Interviewer: A leucine sits among lysines near the end of a helix on our target, an exonuclease from the Patescibacteria group.

The target sequence is: MYHLFFIDCEAVGRCPSKGKLIEFGAVAFPSKATFHGVLQTGKQSNEHSAIIDEREVFEKFEKWMLKITKGARPVFVSDNPVFDWQWINDGFWRTLNRNPFGHSARRIGDFYAGLVGDFANASSWKKLRTTPHDHNPVHDAMGNLEAFERLLKEER

The starting minibinder is: SLEDLMTPAERALLDEMKALLREISQDKTPEGKEYAKNLQALMAEFYQFAREARERGTGTPAARAYNEFMMDEFQNALNYAALAFREFLKENQ

Folding the sequences together gives this model.
Amino acid sequence: MYHLFFIDCEAVGRCPSKGKLIEFGAVAFPSKATFHGVLQTGKQSNEHSAIIDEREVFEKFEKWMLKITKGARPVFVSDNPVFDWQWINDGFWRTLNRNPFGHSARRIGDFYAGLVGDFANASSWKKLRTTPHDHNPVHDAMGNLEAFERLLKEER
Amino acid sequence: SLEDLMTPAERALLDEMKALLREISQDKTPEGKEYAKNLQALMAEFYQFAREARERGTGTPAARAYNEFMMDEFQNALNYAALAFREFLKENQ
């Protein structure tokens, strides 16, 4: 069985060489287990430099994935993987010198366009989202997963 | 057989998969069986790739590049499977 991970990234800038990942949310399909990766960008907590090391975040993220997949291949899924994937790929390679997602990702809109037989229609699936965008990446990723579930249940 | 037609690199990767499967198969728990099942699925995909690689051949730079890309993908998947089982053993002593 595929272990799909719906990913949403919040970042400053356009790409890793010109910006910085702030945080990301991941939701596993079908279990709906969640992970929230927070990468502090400069401000310290009031309790001793609680800046979380980027390596620790990606180590925890990988460990969380390993337990869910039990060695099955993880699949990166998002509404815009050309944006989201670059941040996750850069973070994994810089900290762990590997990426469990490998070299590819899946775009929800392309799956939808194939289902409806209309290459130009890669965005109408978003009407199936019921969770408003609130800039919480875990909530945003969950909303995408829920829309994807509705696509799977449709007769088309 | 298909294994007799594999390149040395393909055979080495298959041998690594078989070695990991033997290690995982010593764990008779339901969890250990799930790790084994997932690795067996990866091995089935690798056998399918090996068949397709024979049909595609190595006569063009594009075919060679694609075959090498896929070998890297399978190595990454195997490394992930090994890491997953190693982490499982650490948590269950």
């Amino acid at each position: 069985m595929y272990h799909l991970f719906f990913i949403d990234c919040e970042a400053v800038g356009r790409c890793p060489s010109k910006g910085k990942l702030i945080e990301f949310g991941a939701v596993a399909f079908p279990s709906k287990a969640t992970f929230h990766g927070v990468l502090q960008t400069g401000k310290q907590s009031n309790e001793h430099s609680a800046i979380i090391d980027e390596r620790e975040v990606f180590e925890k993220f990988e460990k969380w994935m390993l337990k869910i997949t039990k060695g099955a291949r993880p699949v990166f899924v998002s509404d815009n993987p050309v944006f989201d994937w670059q941040w996750i790929n850069d973070g994994f390679w810089r900290t762990l010198n590997r990426n469990p997602f490998g070299h590819s990702a899946r775009r929800i809109g392309d799956f939808y366009a194939g289902l409806v037989g209309d290459f130009a229609n890669a965005s109408s699936w978003k009407k199936l989202r019921t969770t408003p965008h609130d800039h919480n990446p875990v909530h945003d990723a969950m909303g995408n997963l829920e829309a994807f579930e509705r696509l799977l249940k449709e007769e088309r | 057989s298909l294994e007799d037609l594999m390149t040395p690199a393909e055979r080495a990767l298959l041998d690594e998969m078989k070695a990991l499967l033997r290690e995982i198969s010593q764990d008779k728990t339901p969890e250990g069986k799930e790790y084994a099942k997932n690795l067996q699925a990866l091995m089935a995909e690798f056998y399918q790739f090996a068949r397709e690689a024979r049909e595609r051949g190595t006569g063009t730079p594009a075919a060679r590049a694609y075959n090498e890309f896929m070998m890297d993908e399978f190595q990454n998947a195997l490394n992930y499977a090994a890491l997953a089982f190693r982490e499982f053993l650490k948590e269950n002593q």

How do they meet?

Designer: The binder's third helix lies across that leucine, the target's Leu66, while its second helix meets the target loop running from Lys70 to Arg73. All structures here, and all verdicts on whether a swap helps, harms or leaves binding alone, are computed rather than measured.

Interviewer: What happens with serine in place of the binder's Asp72?

Designer: The mutant ranks about level with the start, which remains the working design. Neither side chain keeps in contact with the target, so there appears to be little to gain or lose.

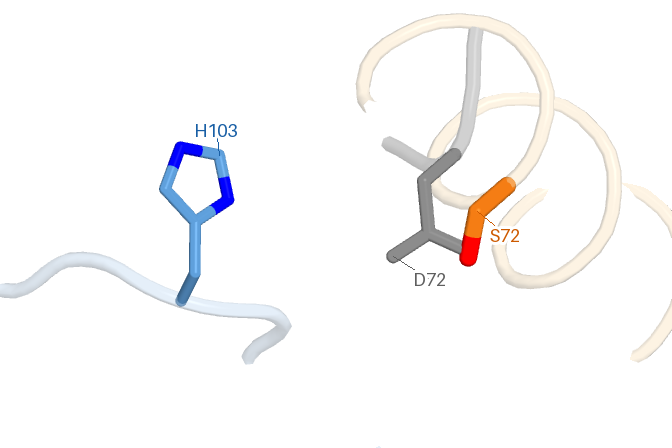
Serine (orange) in place of Asp72 (gray), with the target's His103 in blue. Throughout, dashed lines are the polar contacts of just the one model drawn; the text follows the consensus of the predictions, so the two can differ.

Interviewer: And glycine in place of the binder's Asn38?

Designer: That is predicted to weaken binding greatly. Asn38, on the second helix, hydrogen-bonds to the backbone of the target's Thr69 and Lys70 and rests against Ala72. Glycine has no side chain to make those bonds, which may be why the mutant cannot be reliably placed on the target.

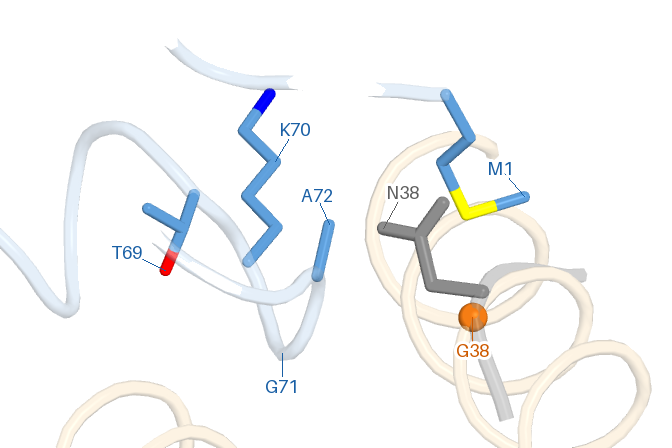
Glycine in place of Asn38, with the target's Thr69, Lys70, Gly71 and Ala72.

Interviewer: Suppose the binder takes asparagine in place of Tyr35, methionine in place of Asn38, threonine in place of Asp72 and valine in place of Tyr80.

Designer: It ranks far lower, with no trustworthy arrangement of the complex. In the working design, Tyr35 leans on the target's Lys70, and Tyr80 nestles among the target's Leu66, Thr69, Gly71, Pro74 and Pro100. Valine is probably too short for that space, but no single swap can take the blame.

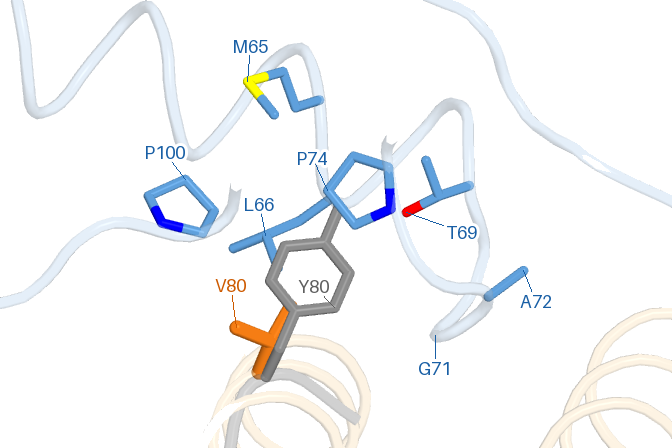
Valine in place of Tyr80, overlaid on the earlier pose, with the target's Leu66, Thr69, Pro74 and Pro100.

Interviewer: What about just leucine in place of the binder's Tyr35?

Designer: It is inferior by the score. Leucine still touches the target's Lys70, though a flat ring may cover the lysine's hydrocarbon stem better. Elsewhere, the binder's Ala84 loses the target's Leu66, while the binder's Leu83 picks up the target's Arg98.

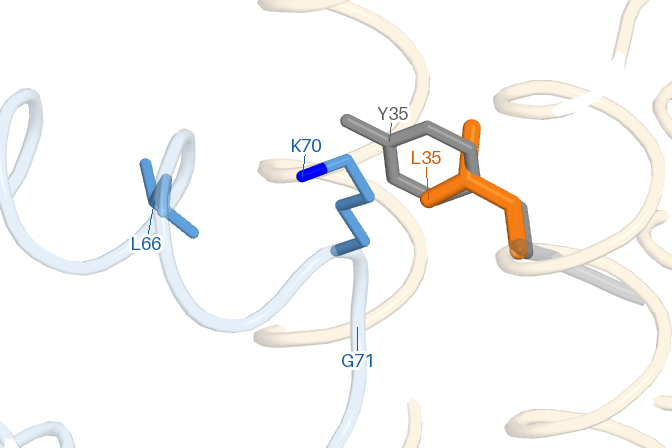
Leucine in place of Tyr35, with the target's Leu66, Lys70 and Gly71.

Interviewer: On the third helix, what does aspartate in place of Glu91 do?

Designer: The ranking hardly moves. Glu91 forms a salt bridge with the target's Lys67, which the shorter aspartate scarcely reaches, so that bridge seems to contribute little.

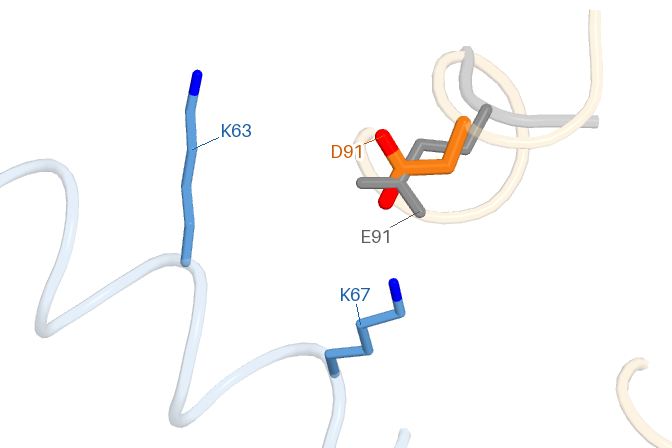
Aspartate in place of Glu91, with the target's Lys63 and Lys67.

Interviewer: And arginine in place of Tyr47, on the second helix?

Designer: Predicted binding is essentially unchanged. Neither residue has a lasting contact with the target, and the start is still the working design.

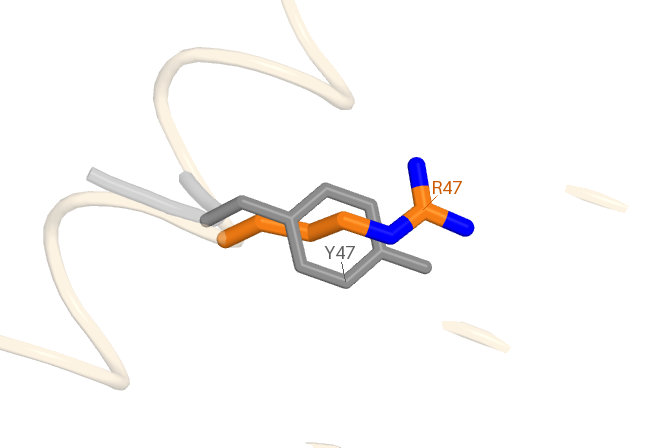
Arginine in place of Tyr47, with no target residue near enough to draw.

Interviewer: How does arginine in place of the binder's Tyr80 fare?

Designer: It is far inferior by the score, and no dependable binding position emerges. Besides packing its ring against the target, Tyr80 hydrogen-bonds to the target's Thr69 and the backbone of Met65. A flexible, charged arginine probably cannot stand in for a rigid ring with a polar tip.

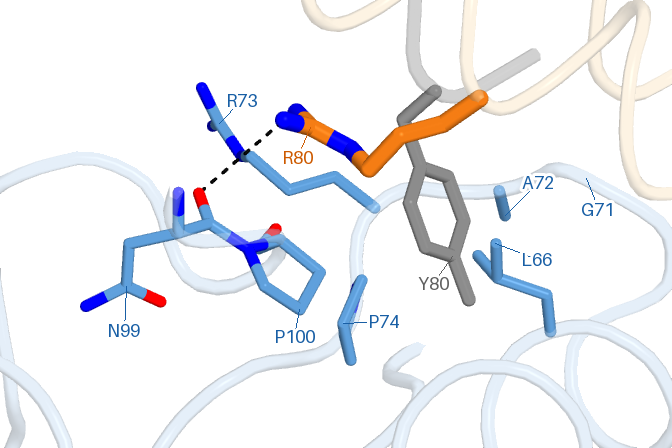
Arginine in place of Tyr80, with the target's Leu66, Arg73, Pro74 and Pro100.

Interviewer: Take a binder with tyrosine in place of Glu73, glutamine in place of Ala81, isoleucine in place of Leu83 and tryptophan in place of Glu91.

Designer: This mutant ranks far lower, and its placement is uncertain. These third-helix swaps alter residues that hydrogen-bond to the target's His103, graze its Gly71, cover its Leu66 and pair with its Lys67, respectively. Their effects cannot be separated here.

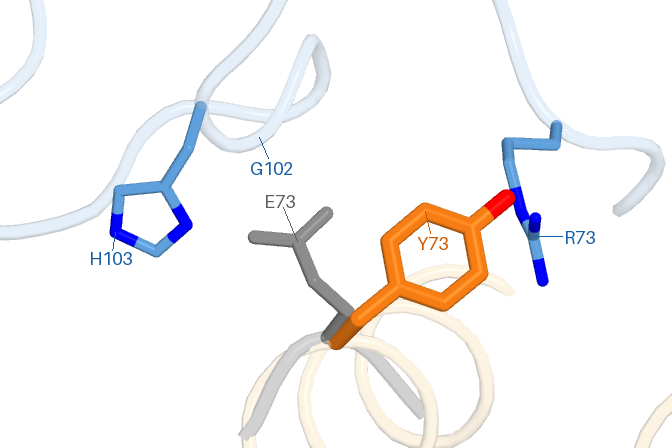
Tyrosine in place of Glu73, overlaid on the earlier pose, with the target's Arg73, Gly102 and His103.

Interviewer: What of aspartate in place of the binder's Tyr35?

Designer: Binding is predicted to weaken sharply, leaving no convincing complex. An acid might seem a natural partner for the target's Lys70, but tyrosine ranks above leucine, and aspartate falls far short. That suggests the position needs broad packing surface more than opposite charge.

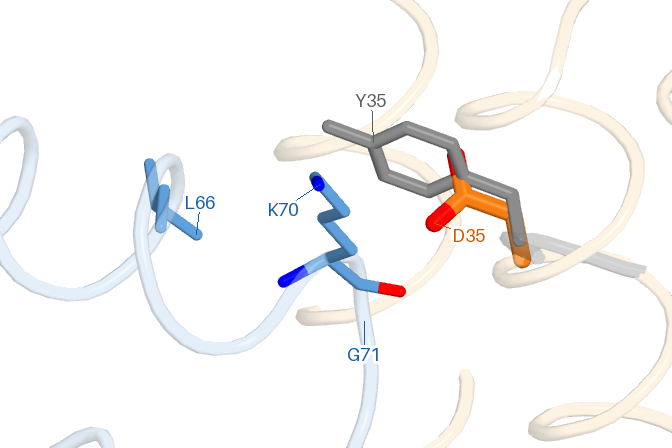
Aspartate in place of Tyr35, overlaid on the earlier pose, with the target's Leu66, Lys70 and Gly71.

Interviewer: And arginine in place of the binder's Leu83?

Designer: The mutant ranks higher and becomes the working design. Leucine simply lies against the target's Leu66. Arginine keeps that contact, adds a salt bridge to the target's Glu62 and packs against its Arg98. The gains apparently outweigh having like charges close together.

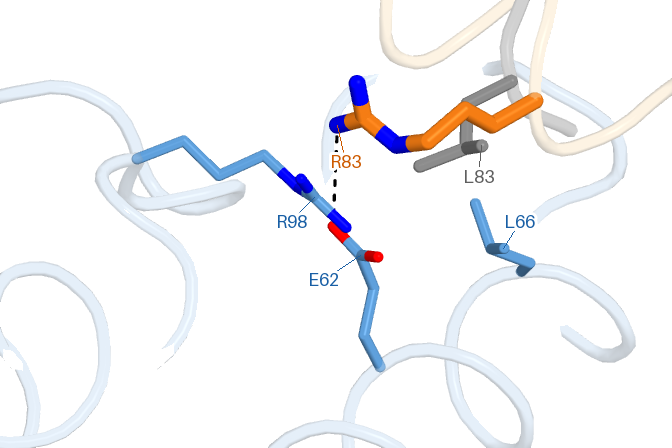
Arginine in place of Leu83, with the target's Glu62, Leu66 and Arg98.

Interviewer: From there, what about tyrosine in place of the binder's Glu34?

Designer: It comes out roughly even, so the glutamate stays. Tyrosine gives up the salt bridge to the target's Lys70 but still rests against it, so charge pairing seems dispensable at this second-helix position.

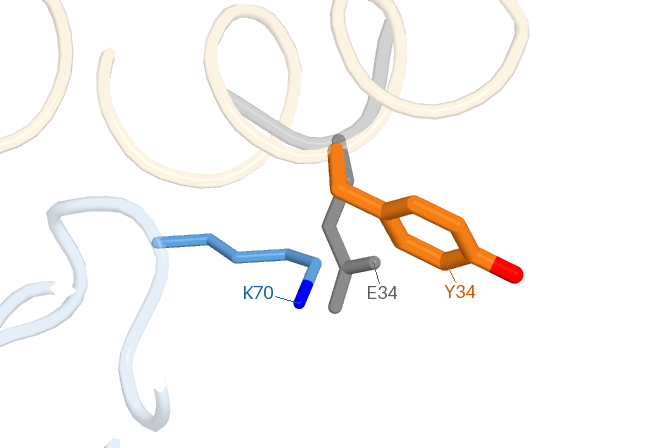
Tyrosine in place of Glu34, with the target's Lys70.

Interviewer: What does tyrosine in place of the binder's Asn38 do?

Designer: It ranks far below the working design, with no reliable fit. The bulky ring probably cannot reproduce asparagine's hydrogen bonds to the target backbone. Since glycine also fares badly, the position appears to need a compact polar group.

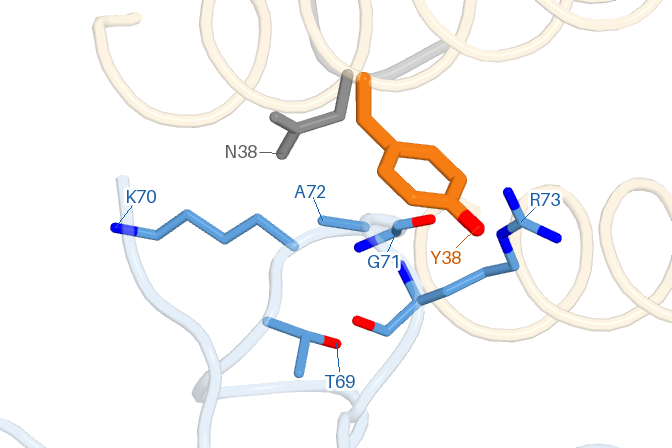
Tyrosine in place of Asn38, overlaid on the earlier pose, with the target's Thr69 through Arg73.

Interviewer: And leucine in place of the binder's Glu87?

Designer: That is predicted to strengthen binding, and it joins the working design. Glu87 starts out with a salt bridge to the target's Lys63, but by this stage merely touches it. Leucine contacts the target's Lys63, Leu66 and Lys67. The lysine stems and Leu66 plausibly form a greasy patch, despite the charges nearby.

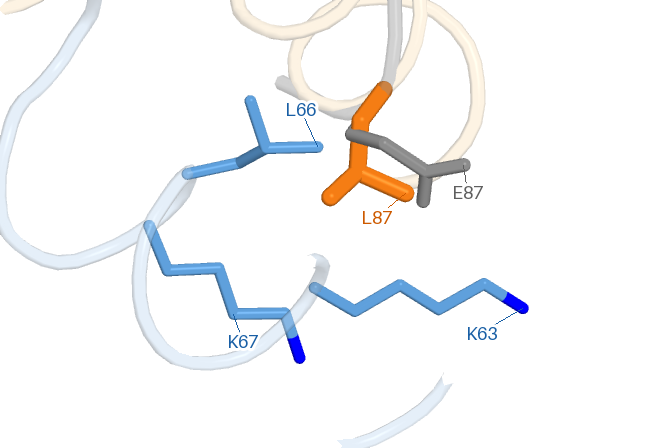
Leucine in place of Glu87, with the target's Lys63, Leu66 and Lys67.

Interviewer: With that carried forward, what about leucine back in place of the binder's Arg83?

Designer: The reversal is inferior by the score, so arginine stays. Leucine touches the target's Leu66 and Arg98 but cannot pair with Glu62, which points to the salt bridge as arginine's advantage.

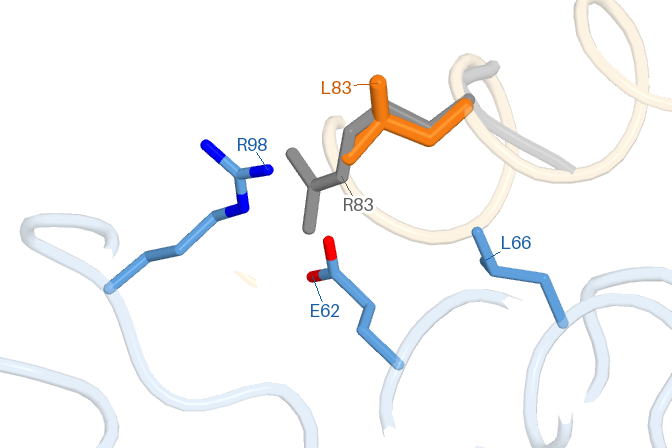
Leucine in place of Arg83, with the target's Glu62, Leu66 and Arg98.

Interviewer: Suppose the binder takes isoleucine in place of Leu2, aspartate in place of Glu45, arginine in place of Tyr47 and methionine in place of Phe69.

Designer: The combination is superior by the score, and all four swaps enter the working design. Asp45 keeps the salt bridge to the target's Arg73, Met69 keeps the packing against the target's His103, and positions 2 and 47 make no sustained contact. The binder's Glu73 also gains contact with the target's Gly102. Arg47 alone is neutral in the starting design, and no individual swap can claim the gain.

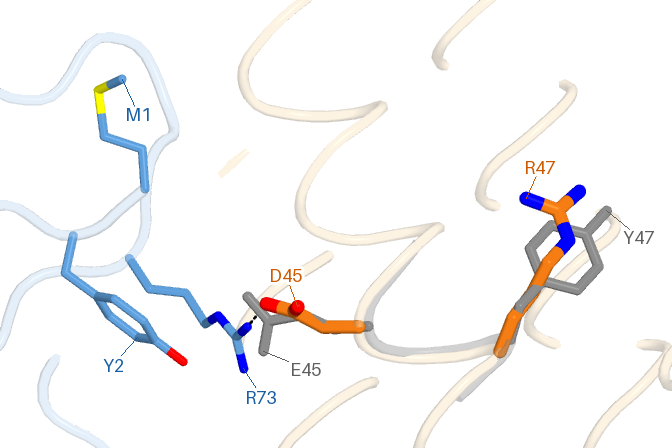
Aspartate in place of Glu45 and arginine in place of Tyr47, with the target's Met1, Tyr2 and Arg73.

Interviewer: How does tyrosine in place of the binder's Glu73 fare by itself?

Designer: It ranks lower and is dropped. Glutamate touches the target's Gly102 and hydrogen-bonds to both the backbone and side chain of His103. Tyrosine still touches His103 but bonds to the target's Arg73 instead, and the binder's Asn76 loses its bond to the backbone of the target's Asn99. The trade looks unfavorable.

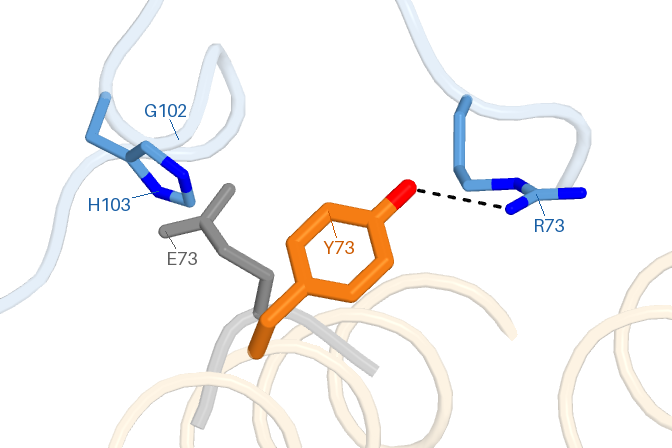
Tyrosine in place of Glu73, with the target's Arg73, Gly102 and His103.

Interviewer: And serine in place of the binder's Ala65?

Designer: It is predicted to weaken binding, so alanine stays. Neither residue steadily touches the target, and the contacts do not explain the result. Serine's lower helix propensity might unsettle the third helix.

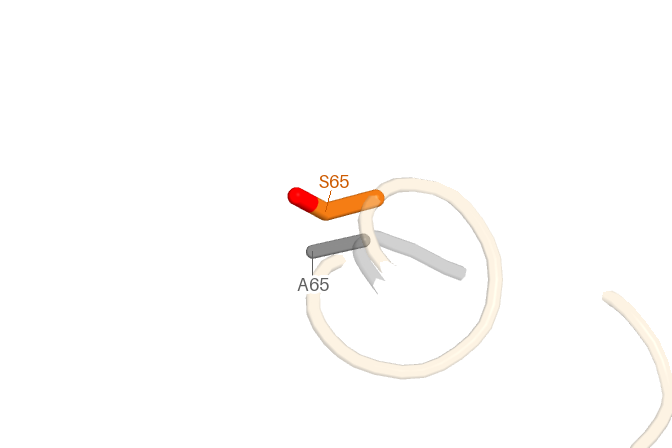
Serine in place of Ala65, with no target residue near enough to draw.

Interviewer: Which design comes out best overall?

Designer: The one carrying Ile2, Asp45, Arg47, Met69, Arg83 and Leu87, which ranks far higher than the start and has a confidently predicted interface.

Its sequence is: SIEDLMTPAERALLDEMKALLREISQDKTPEGKEYAKNLQALMADFRQFAREARERGTGTPAARAYNEMMMDEFQNALNYAARAFRLFLKENQ

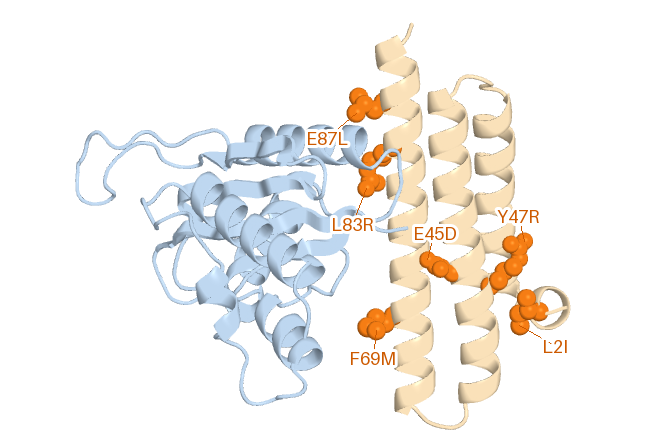
The whole final complex, with the target pale blue, the binder pale orange and side chains that differ from the start as orange spheres.

Interviewer: So what does this target want from a binder?

Designer: The predictions favor a tyrosine at binder position 80, packed and hydrogen-bonded among the target's Leu66, Thr69 and prolines. They also favor an asparagine at 38 to bond with the target backbone, and a tyrosine at 35 against the target's Lys70. Around these, they prefer arginine at 83 to reach the target's Glu62, leucine at 87 over its Leu66 and lysine stems, and glutamate at 73 to bond with its His103.

They disfavor glycine or a bulky ring at binder position 38, arginine at 80, tyrosine at 73, serine at 65, and leucine or especially aspartate at 35. The salt bridges from binder positions 34 and 91 appear optional, so in these models the target's lysines seem to reward packing more than opposite charge.